# Reading a minibinder's interface with prefoldin subunit 6

The target is prefoldin subunit 6 from Bacillariophycidae: MATASAADPNNPGNVLASAVDTEINKFRGLQEKMGRLASDLQIVVGQETENEMVLQELNLQQSDSAVYKQVGPVLIKQNLEEAQETVRKRLEFIASEKKGLEGKIQATEKEGNELALKIQKMQSNLQQTTADAVRAITAEHGGTAR

The starting design is a 73-residue minibinder: MTDAERLIRRLFRRQAERLLASGELTEEEVERLLEILARQLKKLAEEGEVIVLPGELDGEFADFYVIARRRRR

Modelled complex:
Amino acid sequence: MATASAADPNNPGNVLASAVDTEINKFRGLQEKMGRLASDLQIVVGQETENEMVLQELNLQQSDSAVYKQVGPVLIKQNLEEAQETVRKRLEFIASEKKGLEGKIQATEKEGNELALKIQKMQSNLQQTTADAVRAITAEHGGTAR
Amino acid sequence: MTDAERLIRRLFRRQAERLLASGELTEEEVERLLEILARQLKKLAEEGEVIVLPGELDGEFADFYVIARRRRR
């Protein structure tokens, strides 16, 4: 049956088109990953800003101020120096997470750029293969619909 | 309800979400704990100025701080 040949998933045109679709789906996955990483980075930057303000406020306090740490339902008086050190450690943790996210974003961006070039080459090959097949069919039929 | 009290209630409820989901706490118990916390904040506010410093992080650094300054300024 003539339609079986055109529907054969293993003919060269279908194999190439399927490979292009696979790579396009990978690229879309990378774009989605980039969106999630950007969102996570925005959250971490917000956390950084908040904790920087906390440390700045703690650094302004003098001996006449009392600092309390919330532990469950209770406010417990805490030494100012201990509170400052806790917030500094939070900022160190946040900086490490921020650096990690920035690295993942850079790596994902590089991977996406490389994949985009690969897809472009594959799409050019697909267009050429399709054009060549059409010319061959048209030449066999005299270039007119009959 | 003050801005500081509203902030403390929001922060505490975020901390409690895991315990509510696991069944370790009920909504009624969370409200009781919030009342205990709010009373302490109100006591500090009667004696001076109170500043609530949020420090929300996922994980172990989700605590917040309260600064109490006397009204000598």

The binder's second strand pairs, backbone to backbone, with a target strand at A66, Y68 and Q70. Its two helices lie near the target's G72 to L75, and its first strand meets a target helix around V54. Every structure and binding effect described here is computed, and none is measured.

Each variant mutates the reference, the best binder so far, and is compared with it. The starting design is the first reference.

## The two strands and the first helix

Problem. Are E to Y at position 56 and L to S at position 57 tolerated without loss of predicted affinity? In the first strand, E56 grazes target E50 and L57 rests against target Q47.

Solution. Yes, and predicted affinity even improves, so this variant becomes the reference. Y56 lies against target Q47 and I94, while S57 has no stable partner. The broad ring may more than replace the leucine's contact, though the two mutations cannot be judged separately.

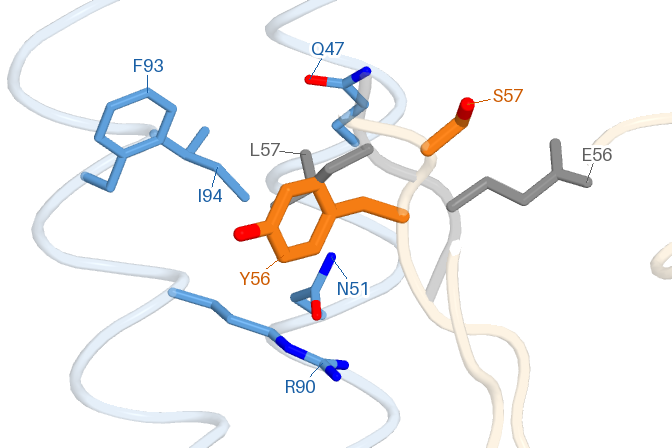
E to Y at position 56 and L to S at position 57, with old side chains gray, new ones orange, and target Q47, R90 and I94 among the residues in blue. Each close-up shows one of several predicted models, with close polar atoms joined by dashes; the discussion ignores those that don't recur across predictions.

Problem. What would you expect from A to F at position 62 with F to Y at position 64? A62 brushes target Q70, while F64 pairs with that residue's backbone and packs against it.

Solution. Expect weaker binding, so the reference stays. Y64 keeps both interactions, and F62 only skims target Q70 to G72. Binder Q40 loses its hydrogen bond to the target's P73 backbone, so the added bulk may disturb the neighboring helix.

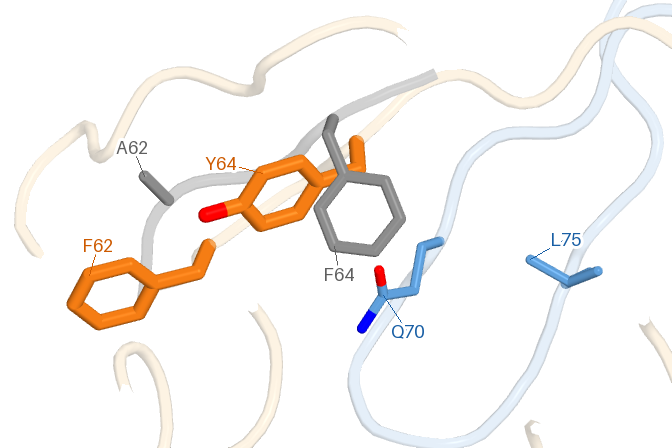
A to F at position 62 and F to Y at position 64, beside target Q70 and L75.

Problem. Rate Q to A at position 15 with P to A at position 54: helps, hurts, or neutral? Q15, in the first helix, hydrogen-bonds to target Q70, and P54, in the first strand, sits against target E50.

Solution. It hurts predicted binding badly and is dropped. The complex cannot be modelled reliably, so there are no new contacts to read. Losing either the amide's hydrogen bond or proline's backbone rigidity could be responsible.

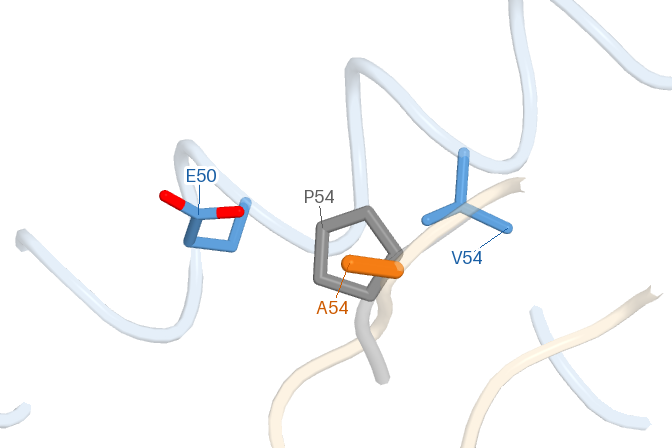
P to A at position 54, near target E50 and V54.

Problem. Can the binder take Q to E at position 15 and Y to F at position 56 without losing predicted affinity? Q15 bonds to target Q70, and Y56 covers target Q47 and I94.

Solution. No, predicted affinity is lost, and the reference stands. F56 keeps the ring's contacts and adds target R90, but E15 finds no lasting partner. Glutamate cannot donate a hydrogen bond as glutamine can, a plausible cause, although the missing tyrosine hydroxyl may also matter.

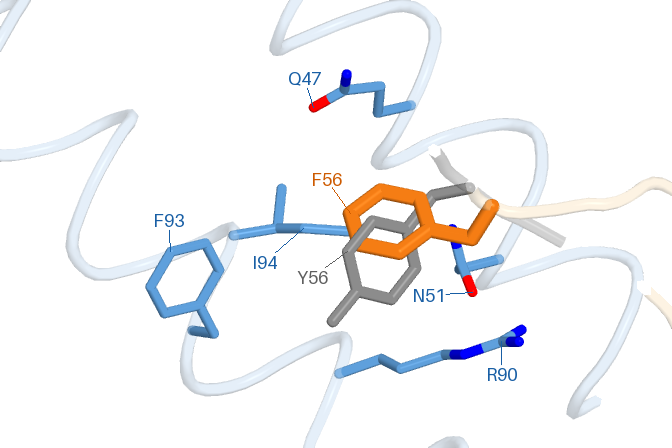
Y to F at position 56, with target Q47, R90 and I94.

Problem. What would you expect from L to Y at position 53 with R to H at position 69? L53 nestles against target V54, E57 and L58, and R69 leans on target S65.

Solution. Binding is predicted to weaken, so neither is kept. Y53 misses target L58, and H69 hardly reaches target Q61 and S65. Binder Y56 and Y65 also lose target I94 and A83, respectively. A rigid ring may fit this helix face less well than leucine.

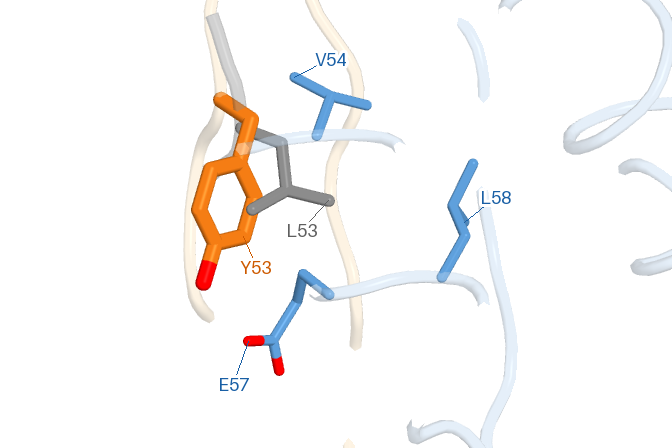
L to Y at position 53, facing target V54, E57 and L58.

## The second helix and the strands beside it

Problem. Rate L to I at position 37 with D to H at position 63. L37, in the second helix, touches target P73 and L75, and D63 forms salt bridges with target K69 and R90.

Solution. Neutral in the prediction, and the reference is unchanged. I37 retains only target P73, while H63 lies against target K69 and hydrogen-bonds to R90. Those contacts may compensate for the salt bridges, suggesting that a negative charge is not essential here.

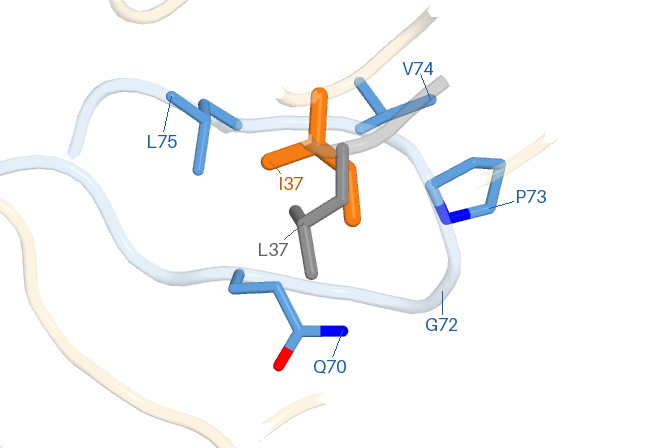
L to I at position 37, by target P73 and L75.

Problem. Are Y to W at position 65 and I to Y at position 67 tolerated in the modelled complex? In the second strand, Y65 contacts target V67, K69, A83 and V87, and I67 contacts target L58 and Q61.

Solution. No, predicted affinity falls sharply, and both are discarded. No trustworthy bound arrangement emerges. Both side chains grow on the same face of the strand, so crowding is a reasonable guess.

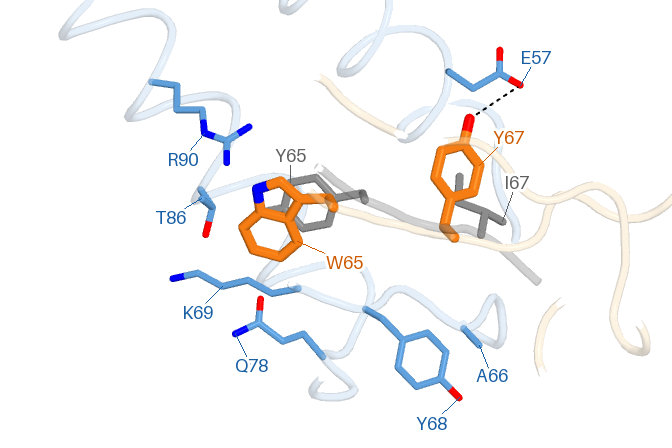
Y to W at position 65 and I to Y at position 67, with target E57, K69 and T86.

Problem. What would you expect from G to S at position 55 with A to V at position 68? G55 lightly touches target E50, N51 and R90, and A68 pairs with the backbone of target A66.

Solution. Expect stronger binding, which makes this the reference. S55 hydrogen-bonds to target N51 and R90. V68 keeps the pairing and adds packing against target Y68. Either could supply the gain: a small hydroxyl suits the polar patch, and valine favors a strand. Binder F64 also reaches target L75, though L53 and Y56 lose target L58 and I94, respectively.

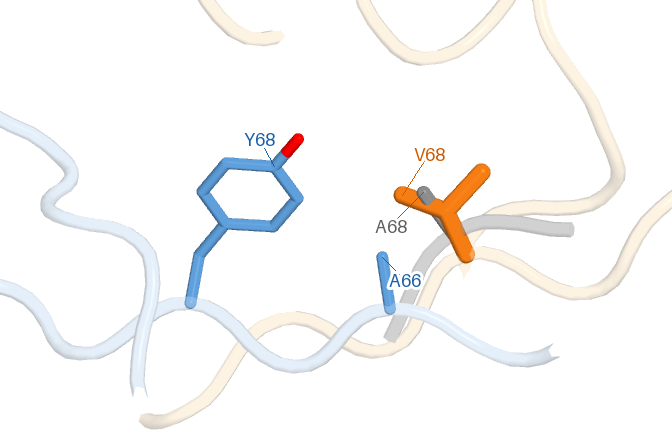
A to V at position 68, beside target A66 and Y68.

Problem. Do L to M at position 53 and Y to T at position 65 help, hurt, or make no difference? L53 now touches target V54 and E57, and Y65 touches target K69, A83 and V87.

Solution. They hurt predicted binding and are set aside. M53 keeps both contacts, but T65 only brushes target V67 and Y68, and binder S55 loses its bond to target N51. Threonine is probably too short to fill the ring's space.

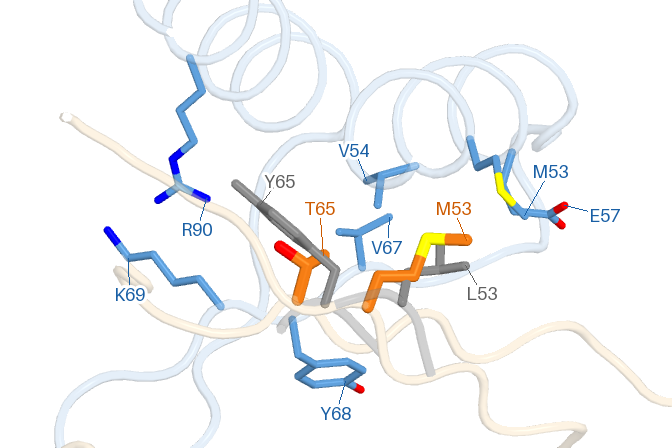
L to M at position 53 and Y to T at position 65, with target V54, E57, V67 and K69.

Problem. Does predicted affinity survive S to N at position 57 with F to W at position 64? In this reference S57 touches target R90, and F64 lies against target Q70 and L75.

Solution. No, the predicted loss is large, and the reference holds. N57 has no persistent contact, and binder Y56 loses target E50. W64 still pairs with target Q70 but leaves L75, perhaps because the larger ring cannot settle between them.

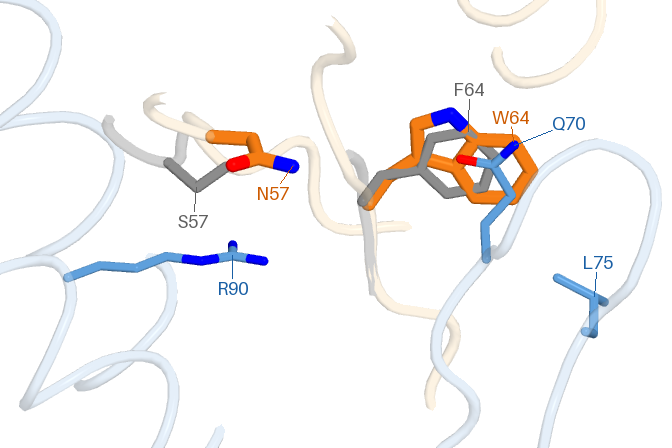
S to N at position 57 and F to W at position 64, near target Q70, L75 and R90.

Problem. What would you expect from I to T at position 36 with F to Y at position 64? I36 rests on target P73, and F64 spans target Q70 and L75.

Solution. Expect much weaker binding, so neither carries forward. T36 scarcely meets target P73, and Y64 loses target L75. Binder Q40 loses its bond to the target's P73 backbone, as in the earlier Y64 variant. Added hydroxyls may suit this nonpolar patch poorly, despite new contacts from binder D63 to target K69 and R90.

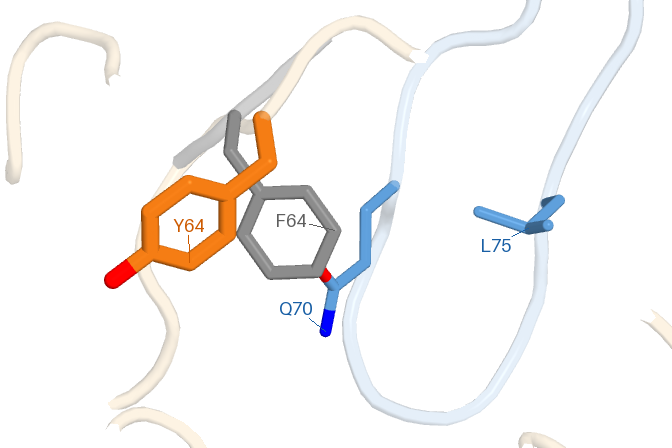
F to Y at position 64, next to target Q70 and L75.

## The paired strand and its surroundings

Problem. Rate Y to F at position 65 with R to P at position 70. Y65 contacts target K69, A83 and V87, while R70, in the loop after the strand, grazes target D64.

Solution. The pair helps predicted binding and becomes the reference. F65 keeps those contacts and adds target T86. P70 packs against target D64, which also gains a salt bridge from binder R72. A ring without a hydroxyl may suit this largely nonpolar surface, or proline may steady the loop.

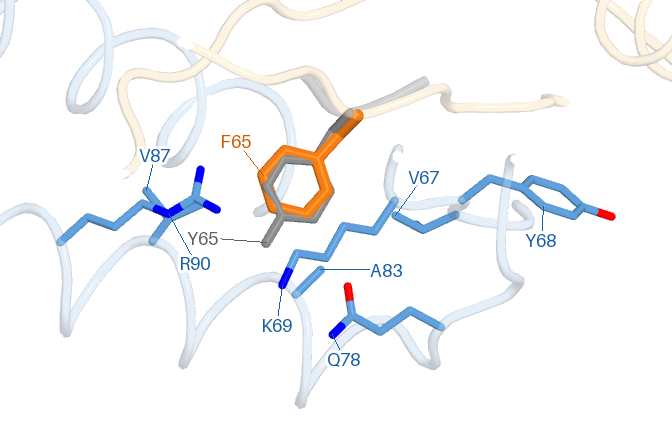
Y to F at position 65, among target K69, A83 and V87.

Problem. Are I to V at position 8 and D to N at position 58 tolerated without loss of predicted affinity? Neither old residue touches the target consistently.

Solution. Yes, with predicted affinity about unchanged, and the reference is retained. V8 stays out of contact. N58 meets target F93, and binder G59's backbone bonds to target Q47, but these additions at the edge apparently count for little.

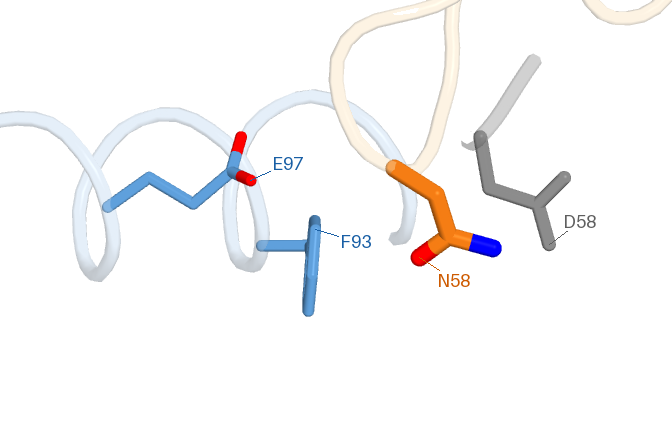
D to N at position 58, near target F93 and E97.

Problem. What would you expect from L to E at position 41 with F to I at position 64? L41 just reaches target L75, and F64 packs against target Q70 and L75.

Solution. Expect weaker binding, so the reference stays. E41 remains marginal, and I64 keeps target Q70 but loses L75. Despite some new packing elsewhere, binder V66 also loses target L75, and binder Q15 loses its hydrogen bond. Removing the ring, or placing a charge near leucine, may loosen this cluster.

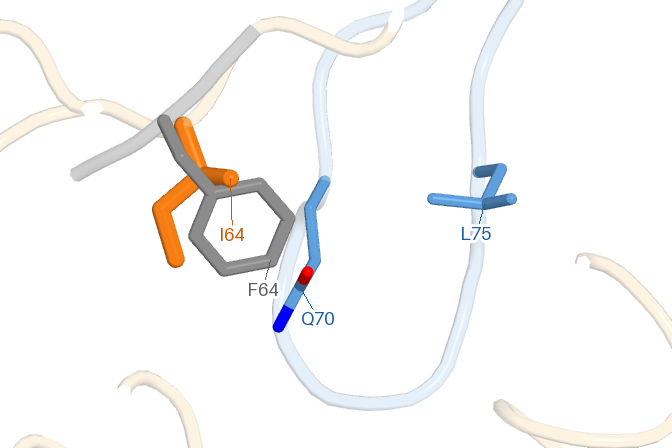
F to I at position 64, beside target Q70 and L75.

Problem. Rate Q to S at position 15 with I to T at position 67. Q15 hydrogen-bonds to target Q70, and I67 sits against target L58 and Q61.

Solution. It hurts predicted binding greatly and is not kept. S15 hardly reaches target Q70, T67 loses target L58, and binder R72 gives up its salt bridge. Serine seems too short, and threonine may be too small and polar to cover the leucine.

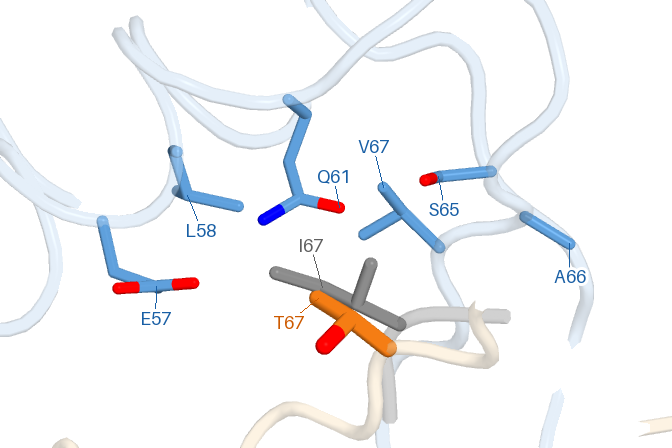
I to T at position 67, with target L58 and Q61.

Problem. Can F to D at position 61 and A to S at position 62 be made without losing predicted affinity? In this reference, neither second-strand residue has a regular target partner.

Solution. Yes, predicted affinity rises, and this variant becomes the reference. D61 still makes no lasting contact, while S62 hydrogen-bonds to target E50. A hydroxyl meeting a carboxylate is a plausible benefit, though replacing the phenylalanine could also contribute.

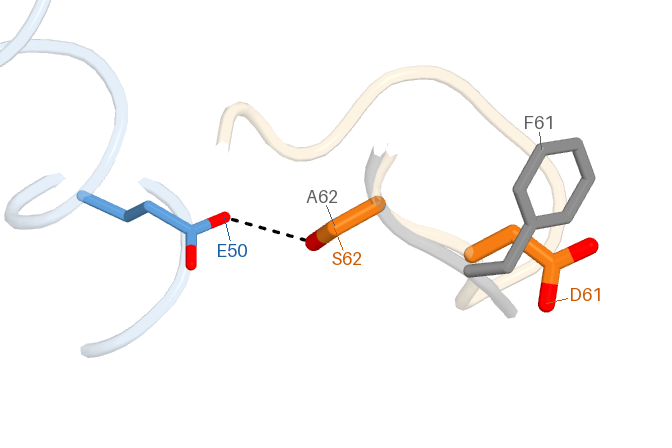
F to D at position 61 and A to S at position 62, near target E50.

Problem. What would you expect from L to H at position 37 with S to H at position 62? L37 covers target P73 and L75, and S62 bonds to target E50.

Solution. Expect far weaker binding, leaving the reference in place. H62 keeps the bond to target E50. H37 trades target L75 for V74 and bonds to the target's P73 backbone, a bond that binder Q40 loses. Isoleucine also lost L75 without an overall penalty, so histidine's polarity or its competition with Q40 is the likelier problem.

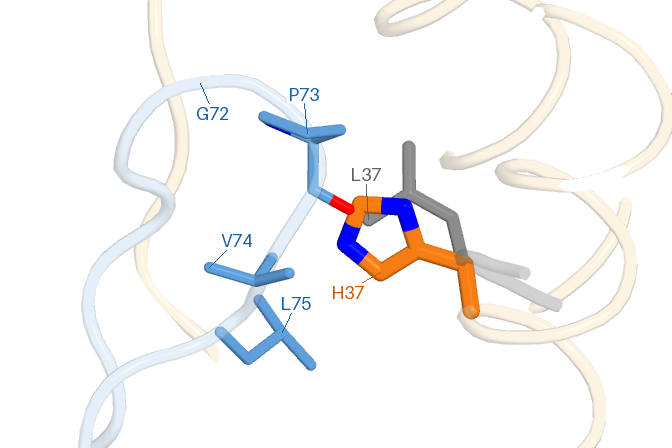
L to H at position 37, against target P73, V74 and L75.

## What this target wants from a binder

The best design overall is the variant that introduces D61 and S62, and it also carries S55, Y56, S57, F65, V68 and P70. It has a confidently modelled interface and is predicted to bind far better than the starting design.

Its sequence is: MTDAERLIRRLFRRQAERLLASGELTEEEVERLLEILARQLKKLAEEGEVIVLPSYSDGEDSDFFVIVRPRRR

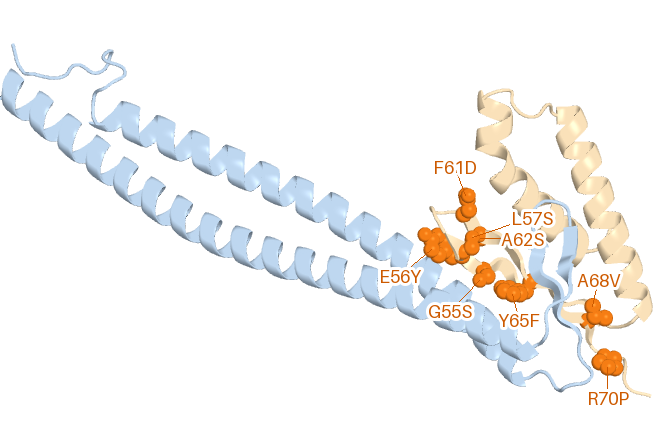
The final complex, with the target pale blue, the binder pale orange, and side chains that differ from the start as orange spheres.

Because the mutations come in pairs, each preference is an inference. The predictions favor a binder strand paired through positions 64, 66 and 68 with target Q70, Y68 and A66. Along it, they favor phenylalanine at 64 against target Q70 and L75, phenylalanine at 65 against target A83 and V87, and branched nonpolar side chains at 66 to 68, with proline at 70.

Around that strand, they favor leucine at 53 and a ring at 56 against the target's helices, and nonpolar side chains at 36 and 37 over target P73. The favored hydrogen bonds run from binder Q15 to target Q70, from binder Q40 to the target's P73 and L75 backbone, from binder S55 to target N51 and R90, and from binder S62 to target E50.

The predictions argue against replacing Q15 or F64, against tryptophan or threonine at 65, against tyrosine or threonine at 67, and against new polar groups near target P73 and L75.